# Editing a minibinder against Immunity protein 53

The starting design is a helical minibinder of 67 residues, set against Immunity protein 53 from Paenibacillus. Every structure and outcome described here is computed, not measured.

Target sequence: MGTDIHCFVEQKMYRYAGLDDTGIWISIDKWTKSSWAILYSERNEEAPWVVEREDMIFKDRNYNLFAILANIRNSDQMPFISEPRGLPDDVSPEIRLQMKYGDYHSTTWFTAKELLEYNWDQVFEFEDETMDGKVFIDTVNYMECSRAFLDVVKRLVARENPSNMRLIITFDS

Starting design: RRFSPEEQARIRAMSPDELVAELSEEDAQALLDQVNDAEDPLSPEMLHLRYIARWLLIHYAEQRAAQ

Computed backbone of the complex, before any changes:
């Protein structure tokens, strides 16, 4: 049974494109009407809108990345960015509703700025054993396990202030 | 119902209390349908309208559940 990451993206948008600093976080994911919700709408057991798997910004299963992001199954105690922060109070309505009906755990968030400023040049060393008991030193290279994820983050902010882009990250299973 | 560009601009300027007072659940659904017919990728203005429409739909669904 594996753990999968689910990433949603929000952009902070200011009300009139002026200097108003009370902006709102708006989901920029592609939300489609859920066929499951249509069939079972009378039960209210499913979110009415979903992001289909092919529209997700990032979905690679990479347990070292999950450990570094949010201490997910981090038995080797690798340095990590933070414990799960929960769902922010100002999250967009689509994501809030998705979290209400989804079977997720360890929900967190980061601005793109935080993710890009983290020290991904770290190498974590740990002892491991061969089957015949020989001890050797193995490593986790943070950039190698995070490159695909960070490329997504960089694309999201190519024309945006990284403080105005936020990822909502959660896990199933 | 179809919302003119002028109505869309007014809706984007409304507070939450004004939105609830002026737009019914049927209006919110019509607004969402109109946004969904717009060309991809959505402009920032259309993303804002999508947010408003979905916020209203959730608001009204929660009102029904609280009865």
């Amino acid at each position: 049974m594996g753990t999968d990451i689910h990433c949603f993206v929000e952009q902070k948008m200011y009300r009139y494109a002026g200097l108003d600093d009370t902006g709102i976080w708006i989901s920029i994911d592609k939300w489609t009407k859920s066929s499951w919700a249509i069939l079972y709408s009378e039960r209210n057991e499913e979110a009415p809108w979903v992001v289909e798997r092919e529209d997700m910004i990032f979905k690679d299963r990479n347990y070292n990345l999950f450990a570094i992001l949010a201490n997910i199954r981090n038995s080797d105690q690798m340095p990590f960015i933070s414990e799960p922060r929960g769902l922010p109070d100002d999250v967009s309505p689509e994501i809030r509703l998705q979290m209400k009906y989804g079977d997720y755990h360890s929900t967190t968030w980061f601005t793109a700025k935080e993710l890009l400023e983290y020290n991904w040049d770290q190498v974590f060393e740990f002892e491991d054993e061969t089957m015949d008991g020989k001890v050797f030193i193995d490593t986790v290279n943070y950039m190698e396990c995070s490159r695909a994820f960070l490329d997504v983050v960089k694309r999201l902010v190519a024309r945006e202030n990284p403080s105005n882009m936020r990822l909502i990250i959660t896990f199933d299973s | 119902r179809r919302f003119s560009p002028e109505e869309q601009a007014r809706i984007r300027a409304m507070s939450p209390d004004e939105l609830v007072a002026e737009l019914s659940e049927e209006d919110a659904q019509a607004l969402l349908d109109q946004v969904n017919d717009a060309e991809d990728p959505l402009s920032p203005e259309m993303l804002h309208l999508r947010y408003i429409a979905r916020w209203l739909l959730i608001h009204y669904a929660e009102q029904r559940a609280a009865q």

The binder's fourth helix makes most of the contacts. Its L47, H48 and Y51 cover a hydrophobic patch formed by target M13, I24, I26 and I28, with Y51 also reaching target P93. Binder R50 hydrogen-bonds to the backbone of target S27 and D29, and both R50 and R54 form salt bridges with target E94. Binder L32, R54 and I58 lie against target W49, while the backbone of binder A13 hydrogen-bonds to target R15 and Y16.

Each trial edits the binder and is compared with the reference, the best design so far, beginning with the starting design.

Trial 1. Y51F ranks lower. The tyrosine rests on target I24, I26 and P93, whereas the variant cannot be placed reliably on the target. Phenylalanine lacks only the hydroxyl, which suggests that this group matters, although the contacts do not show why.

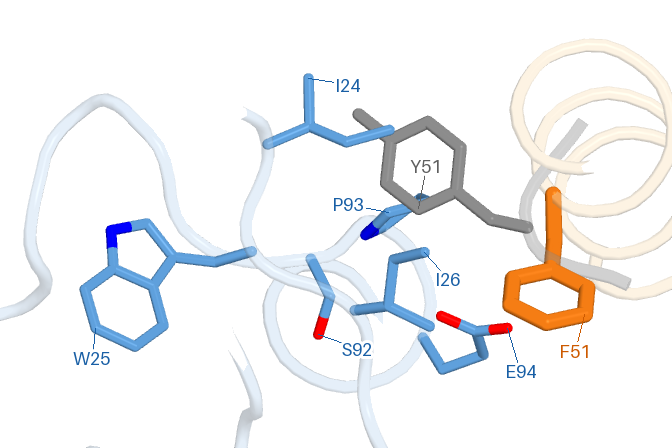
Y51F near target I24, I26 and P93, with the old side chain gray, the new one orange and target residues blue. Each close-up shows one of several predicted models, with close polar atoms joined by dashes; only those that persist from model to model count as bonds in the text.

Trial 2. L47A underperforms in silico. Leucine nestles against target M13 and I28, and with alanine the binding mode becomes uncertain. A methyl group is probably too short to fill this hydrophobic spot.

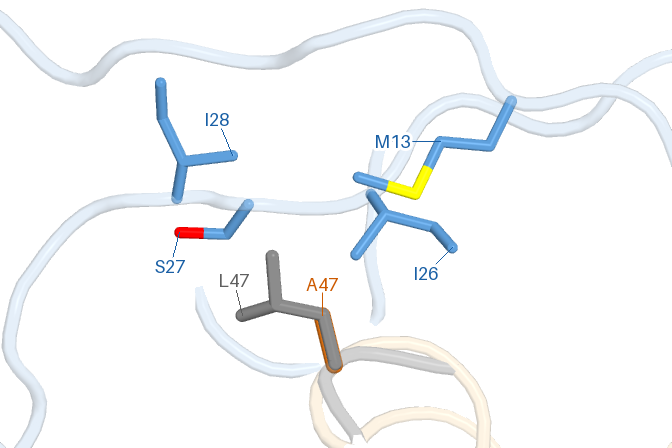
L47A laid onto the earlier pose, near target M13, I26 and I28.

Trial 3. W55H is predicted to be harmful. The tryptophan only grazes target P93, yet the histidine variant has no dependable pose. So light a contact does not explain the result; the large ring may support the binder's own fold.

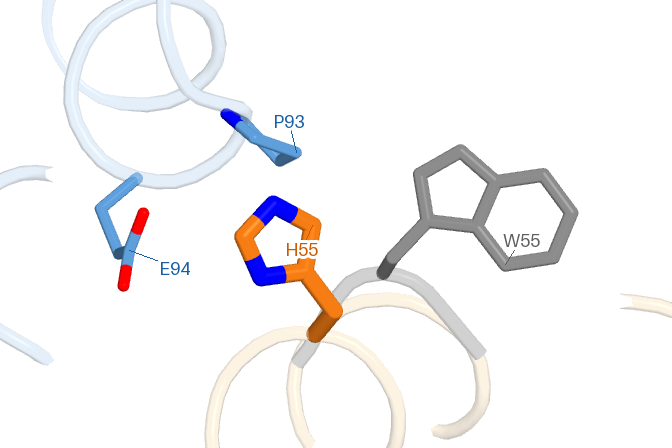
W55H beside target P93 and E94.

Trial 4. L47Q is inferior by the score. Glutamine has the length that alanine lacks, but it brings a polar amide to the site between target M13 and I28, and the pose is again unreliable. This position appears to need hydrophobic character as well as size.

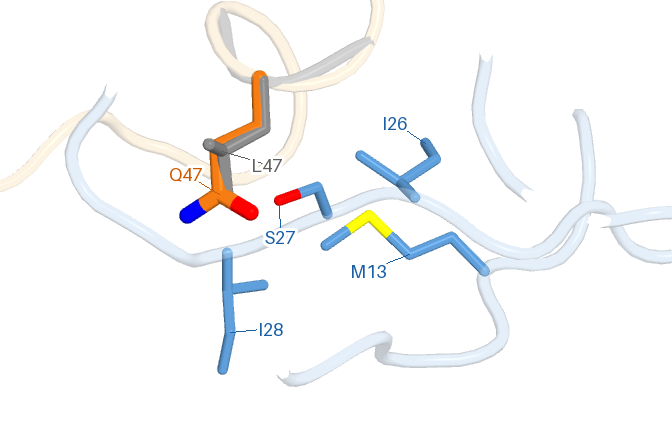
L47Q laid onto the earlier pose, near target M13, I26 and I28.

Trial 5. R12I+A13I+R50T ranks about level with the reference and is not kept. The binder sits differently: its I12 brushes target R159, and its I13 loses the backbone bonds that A13 makes. Binder T50 leans on target I28 in place of arginine's hydrogen bonds and salt bridge. Arginine is therefore replaceable in this combination and pose, though no edit is tested separately.

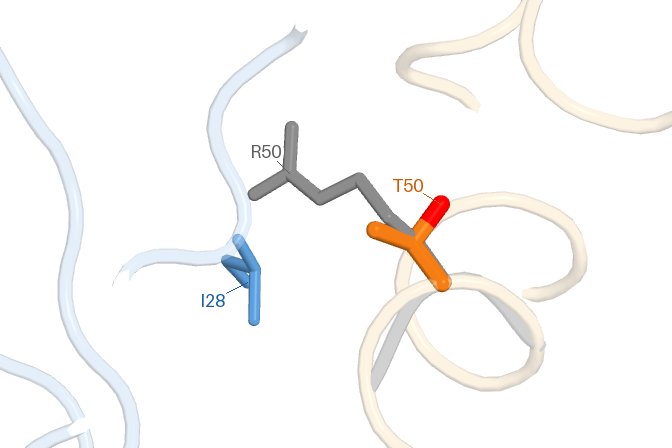
R50T near target I28, with the old binder laid onto the new pose.

Trial 6. R50Y ranks below the reference. Arginine bonds to the backbone of target S27 and D29 and pairs with target E94, while the tyrosine variant finds no convincing placement. A bulky, neutral ring may neither reproduce those bonds nor fit as the small threonine does.

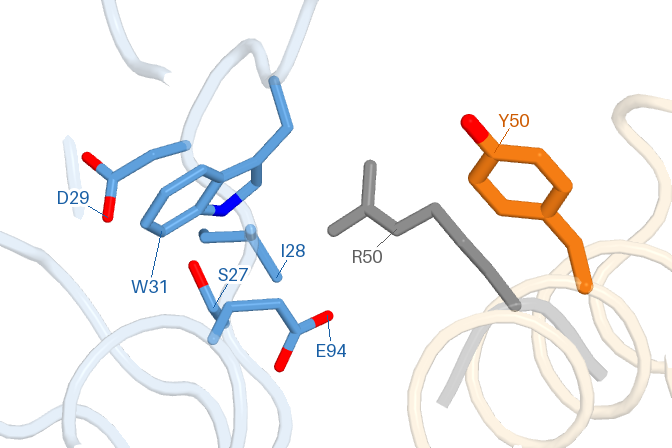
R50Y near target S27, D29 and E94.

Trial 7. R54K underperforms in silico. Arginine lies along target W49 and E94 and forms a salt bridge with the latter. Lysine keeps the charge, but its pose is uncertain, so positive charge alone does not seem to satisfy this site.

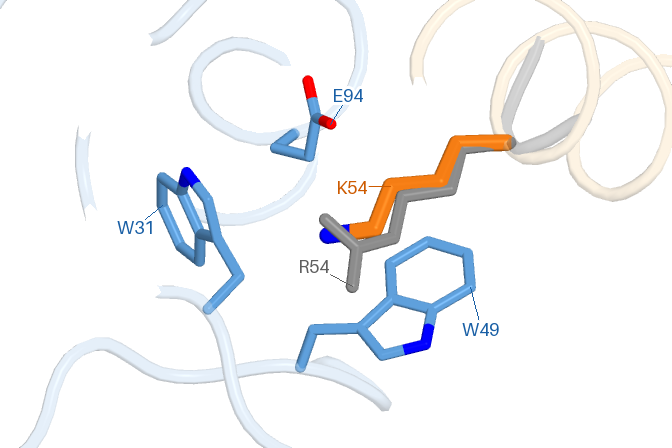
R54K laid onto the earlier pose, near target W31, W49 and E94.

Trial 8. H48Y outperforms the starting design in silico. Histidine contacts target I26, whereas tyrosine covers both I24 and I26 and hydrogen-bonds to target R15. A larger ring with a polar tip plausibly suits the edge of a hydrophobic patch. This variant becomes the reference.

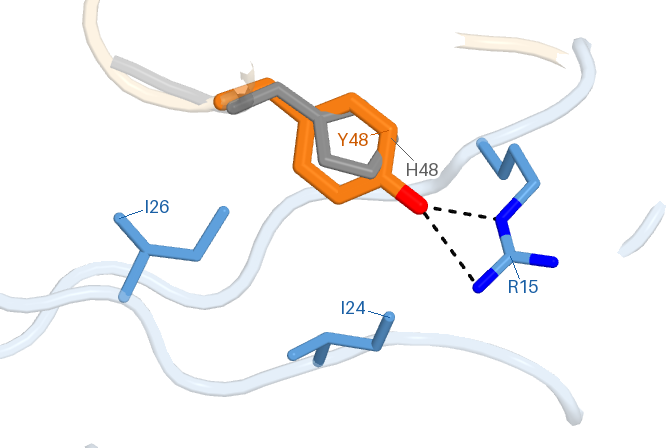
H48Y near target R15, I24 and I26.

Trial 9. R50Y+R54Q+W55H ranks far lower. The edits remove both arginines that pair with target E94, along with the tryptophan near target P93, and no trustworthy pose remains. R50Y and W55H each rank lower alone, so this says little about glutamine at position 54.

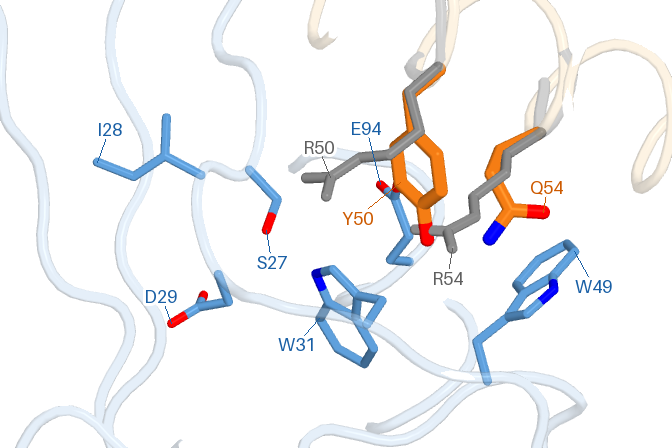
R50Y and R54Q laid onto the earlier pose, near target D29, W31, W49 and E94.

Trial 10. R54L is far superior by the score. Leucine keeps arginine's contacts with target W31, W49 and E94 but gives up the salt bridge. A compact hydrocarbon probably fits beside the tryptophans better than a long, charged arginine or lysine. The pose also shifts: binder N36 now meets target K30 and hydrogen-bonds to the backbone of target W31, while binder R50 trades its backbone bond to target S27 for one to I28. The edit is carried forward.

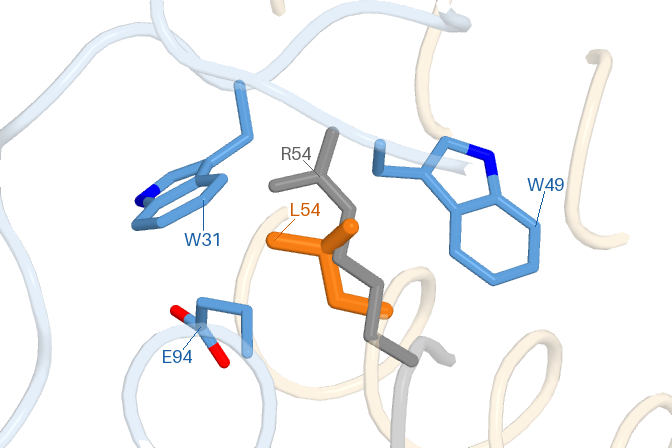
R54L near target W31, W49 and E94.

Trial 11. E22S+E45D+A61F is predicted to be helpful. Binder positions 22 and 45 have no stable contact with the target before or after. At 61, alanine touches only target W49, while phenylalanine spreads across target P48, W49, L97 and Y101. Filling this hydrophobic site is the likeliest explanation, but the edit is not isolated. Other contacts rearrange too, with binder Q29 reaching target K33 and binder L42 reaching target I28. All three edits enter the reference.

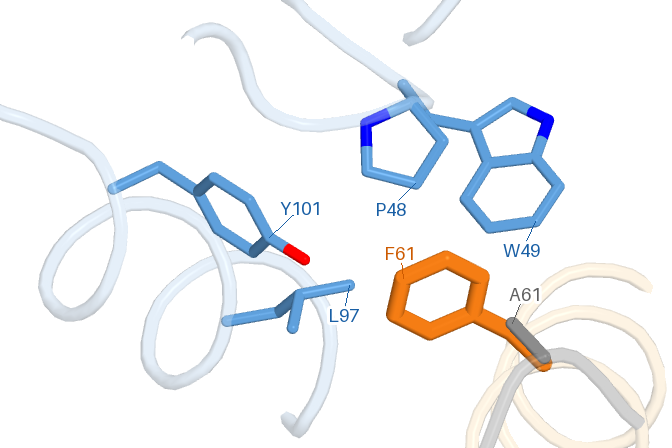
A61F near target P48, W49, L97 and Y101.

Trial 12. L42Q+Y48H+L54R underperforms by a wide margin in silico. It undoes two earlier gains and makes the binder's loop contact with target I28 polar, leaving the pose unresolved. The reversals could account for the drop, so the effect of L42Q is unknown.

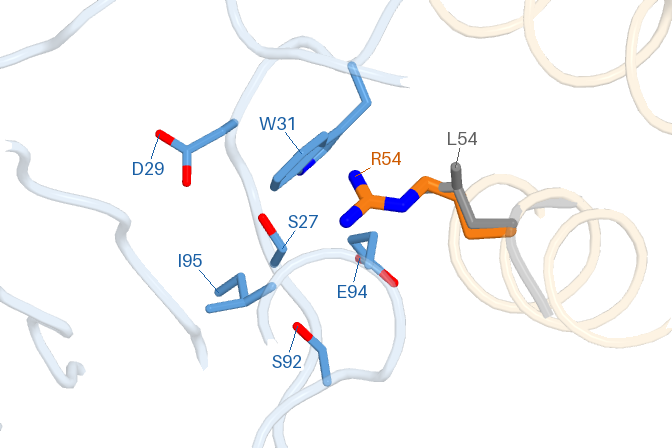
L54R laid onto the earlier pose, near target W31 and E94.

Trial 13. L47I is predicted to be harmless but brings no gain, and leucine stays. Isoleucine retains the contact with target I28 and adds target M13 and I26, while binder F61 loses touch with target Y101. Together with the alanine and glutamine results, this suggests that either medium-sized aliphatic side chain will serve.

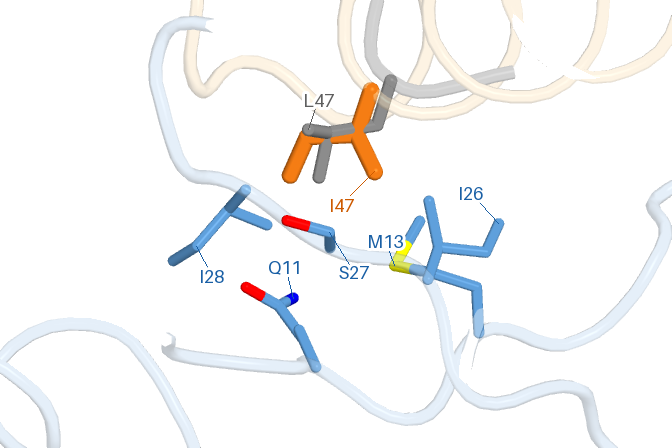
L47I near target M13, I26 and I28.

Trial 14. A13D+L32G+L57A is markedly inferior by the score. Binder position 13 is clear of the target either way, while positions 32 and 57 keep some contact with target W49 through smaller residues. Binder I58 and F61 lose their contacts with that tryptophan, and binder Q29 loses its hydrogen bond to it. A loosened fit around it may be responsible, and glycine could also destabilize the third helix.

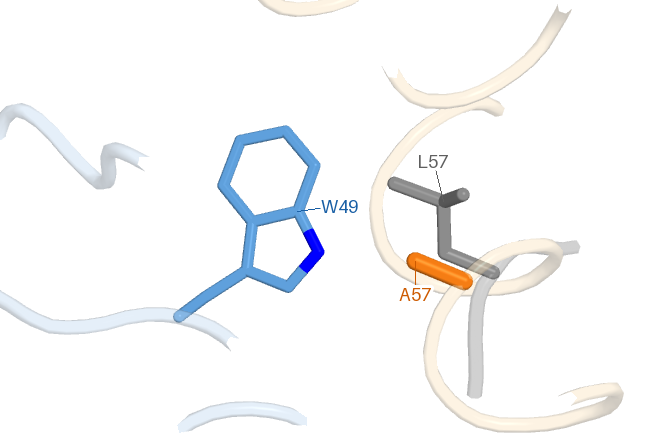
L57A beside target W49.

Trial 15. Q29K+L42G+I58V ranks much lower. Binder Q29 touches target K33 and hydrogen-bonds to target W49, whereas lysine puts a positive charge near that of K33. Binder G42 loses target I28, and the shorter binder V58 keeps target P93, E94 and L97 but no longer reaches W49. Any of these could contribute, and a new salt bridge from binder E62 to target K100 does not compensate.

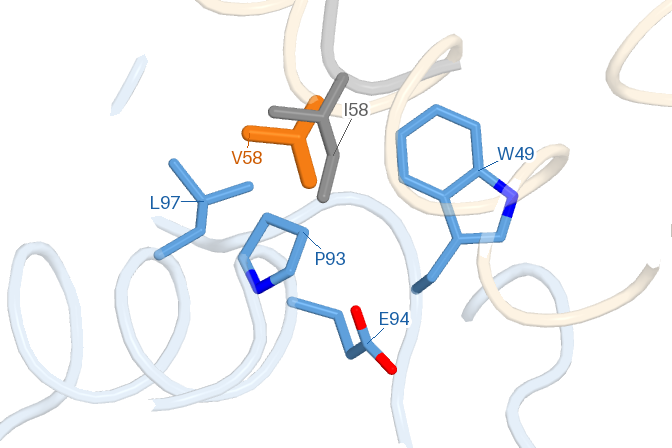
I58V near target W49, P93, E94 and L97.

Trial 16. R50E is predicted to be very harmful. In the reference, arginine hydrogen-bonds to the backbone of target D29; with glutamate, no credible pose emerges. The likely reason is that a carboxylate cannot donate such a bond and adds negative charge near target D29 and E94.

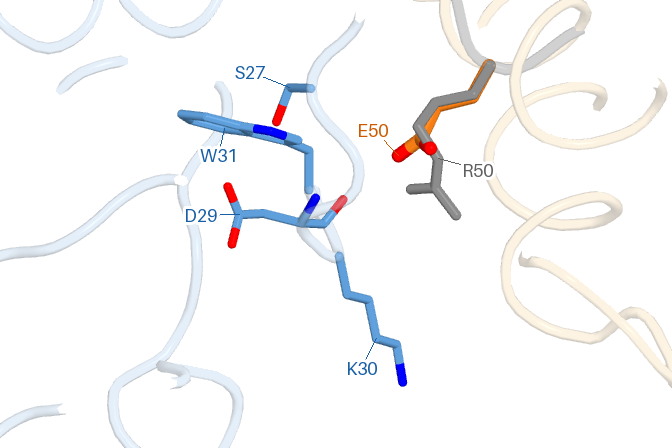
R50E laid onto the earlier pose, near target S27, D29, K30 and W31.

Trial 17. N36A is strongly inferior by the score. Asparagine rests against target K30 and hydrogen-bonds to the backbone of target W31, and alanine does neither. Binder Q29 and L42 lose their contacts as well. This single edit suggests that the small amide anchors the third helix to the target's loop.

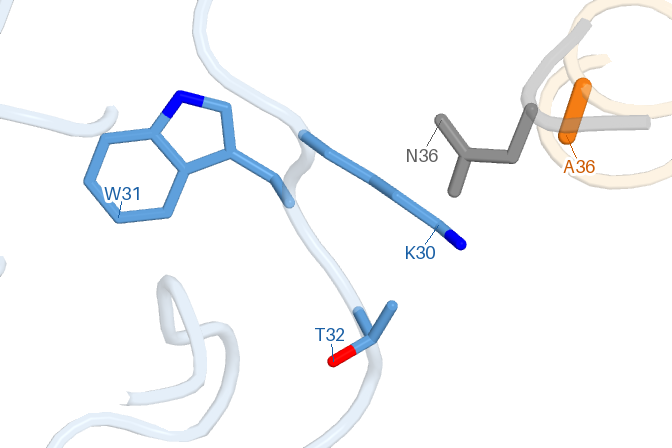
N36A near target K30, W31 and T32.

Trial 18. F61Y ranks about the same, so phenylalanine is retained. Tyrosine preserves the contacts with target P48, W49 and L97 and hydrogen-bonds to target Y101, where phenylalanine simply lies against it. The shared ring seems to be what counts, with no net benefit from the hydroxyl.

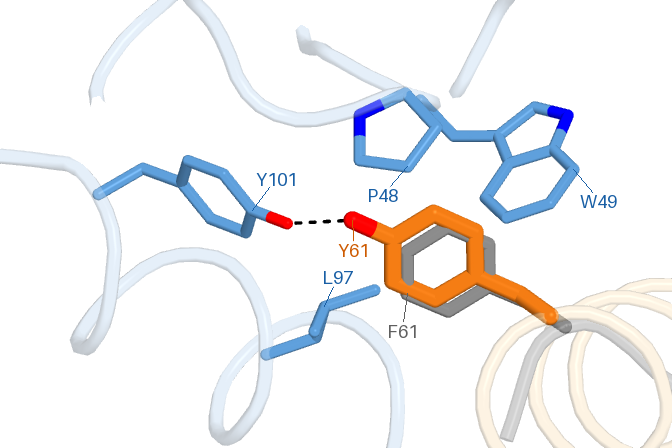
F61Y near target P48, W49, L97 and Y101.

Trial 19. L57F underperforms heavily in silico. Both side chains contact target W49, but with phenylalanine, binder N36 loses its hold on target K30 and W31, and binder Q29 loses its hydrogen bond to target W49. The bulkier ring may displace the third helix, outweighing new contacts made by binder L32 and L47. The reference is unchanged.

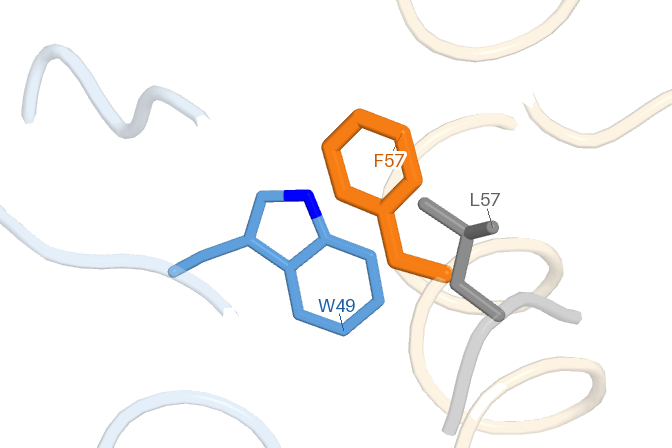
L57F beside target W49.

The best design overall comes from trial 11 and carries E22S+E45D+H48Y+R54L+A61F. It ranks far above the start, and its interface is predicted with confidence.

Final design: RRFSPEEQARIRAMSPDELVASLSEEDAQALLDQVNDAEDPLSPDMLYLRYIALWLLIHYFEQRAAQ

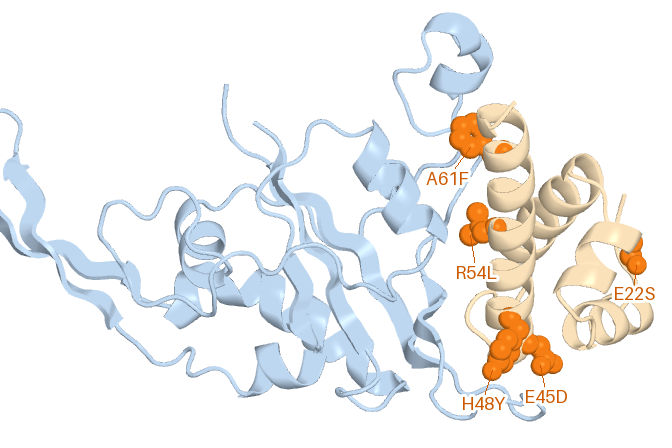
The final complex, with the target pale blue, the binder pale orange and side chains that differ from the start as orange spheres.

For this target, the predictions favor a largely hydrophobic fourth helix covering two patches. At the patch around target I24, I26 and I28, they favor leucine or isoleucine at binder position 47 and tyrosine at 48 and 51, although Y48 makes only light contact in the final pose. Around target W31, W49 and L97, they favor leucine at binder positions 54 and 57 and phenylalanine or tyrosine at 61. Binder W55 appears worth keeping, as do L42 and I58, though those two are changed only alongside other edits.

The favored polar anchors are binder N36 and R50, which bond to the backbone of the target's loop, and probably binder Q29, which bonds to target W49. The predictions argue against alanine at binder position 36, a small or polar residue at 47, tyrosine or glutamate at 50, arginine or lysine at 54, and phenylalanine at 51 or 57. They also hint that positive charge is best kept away from target K33.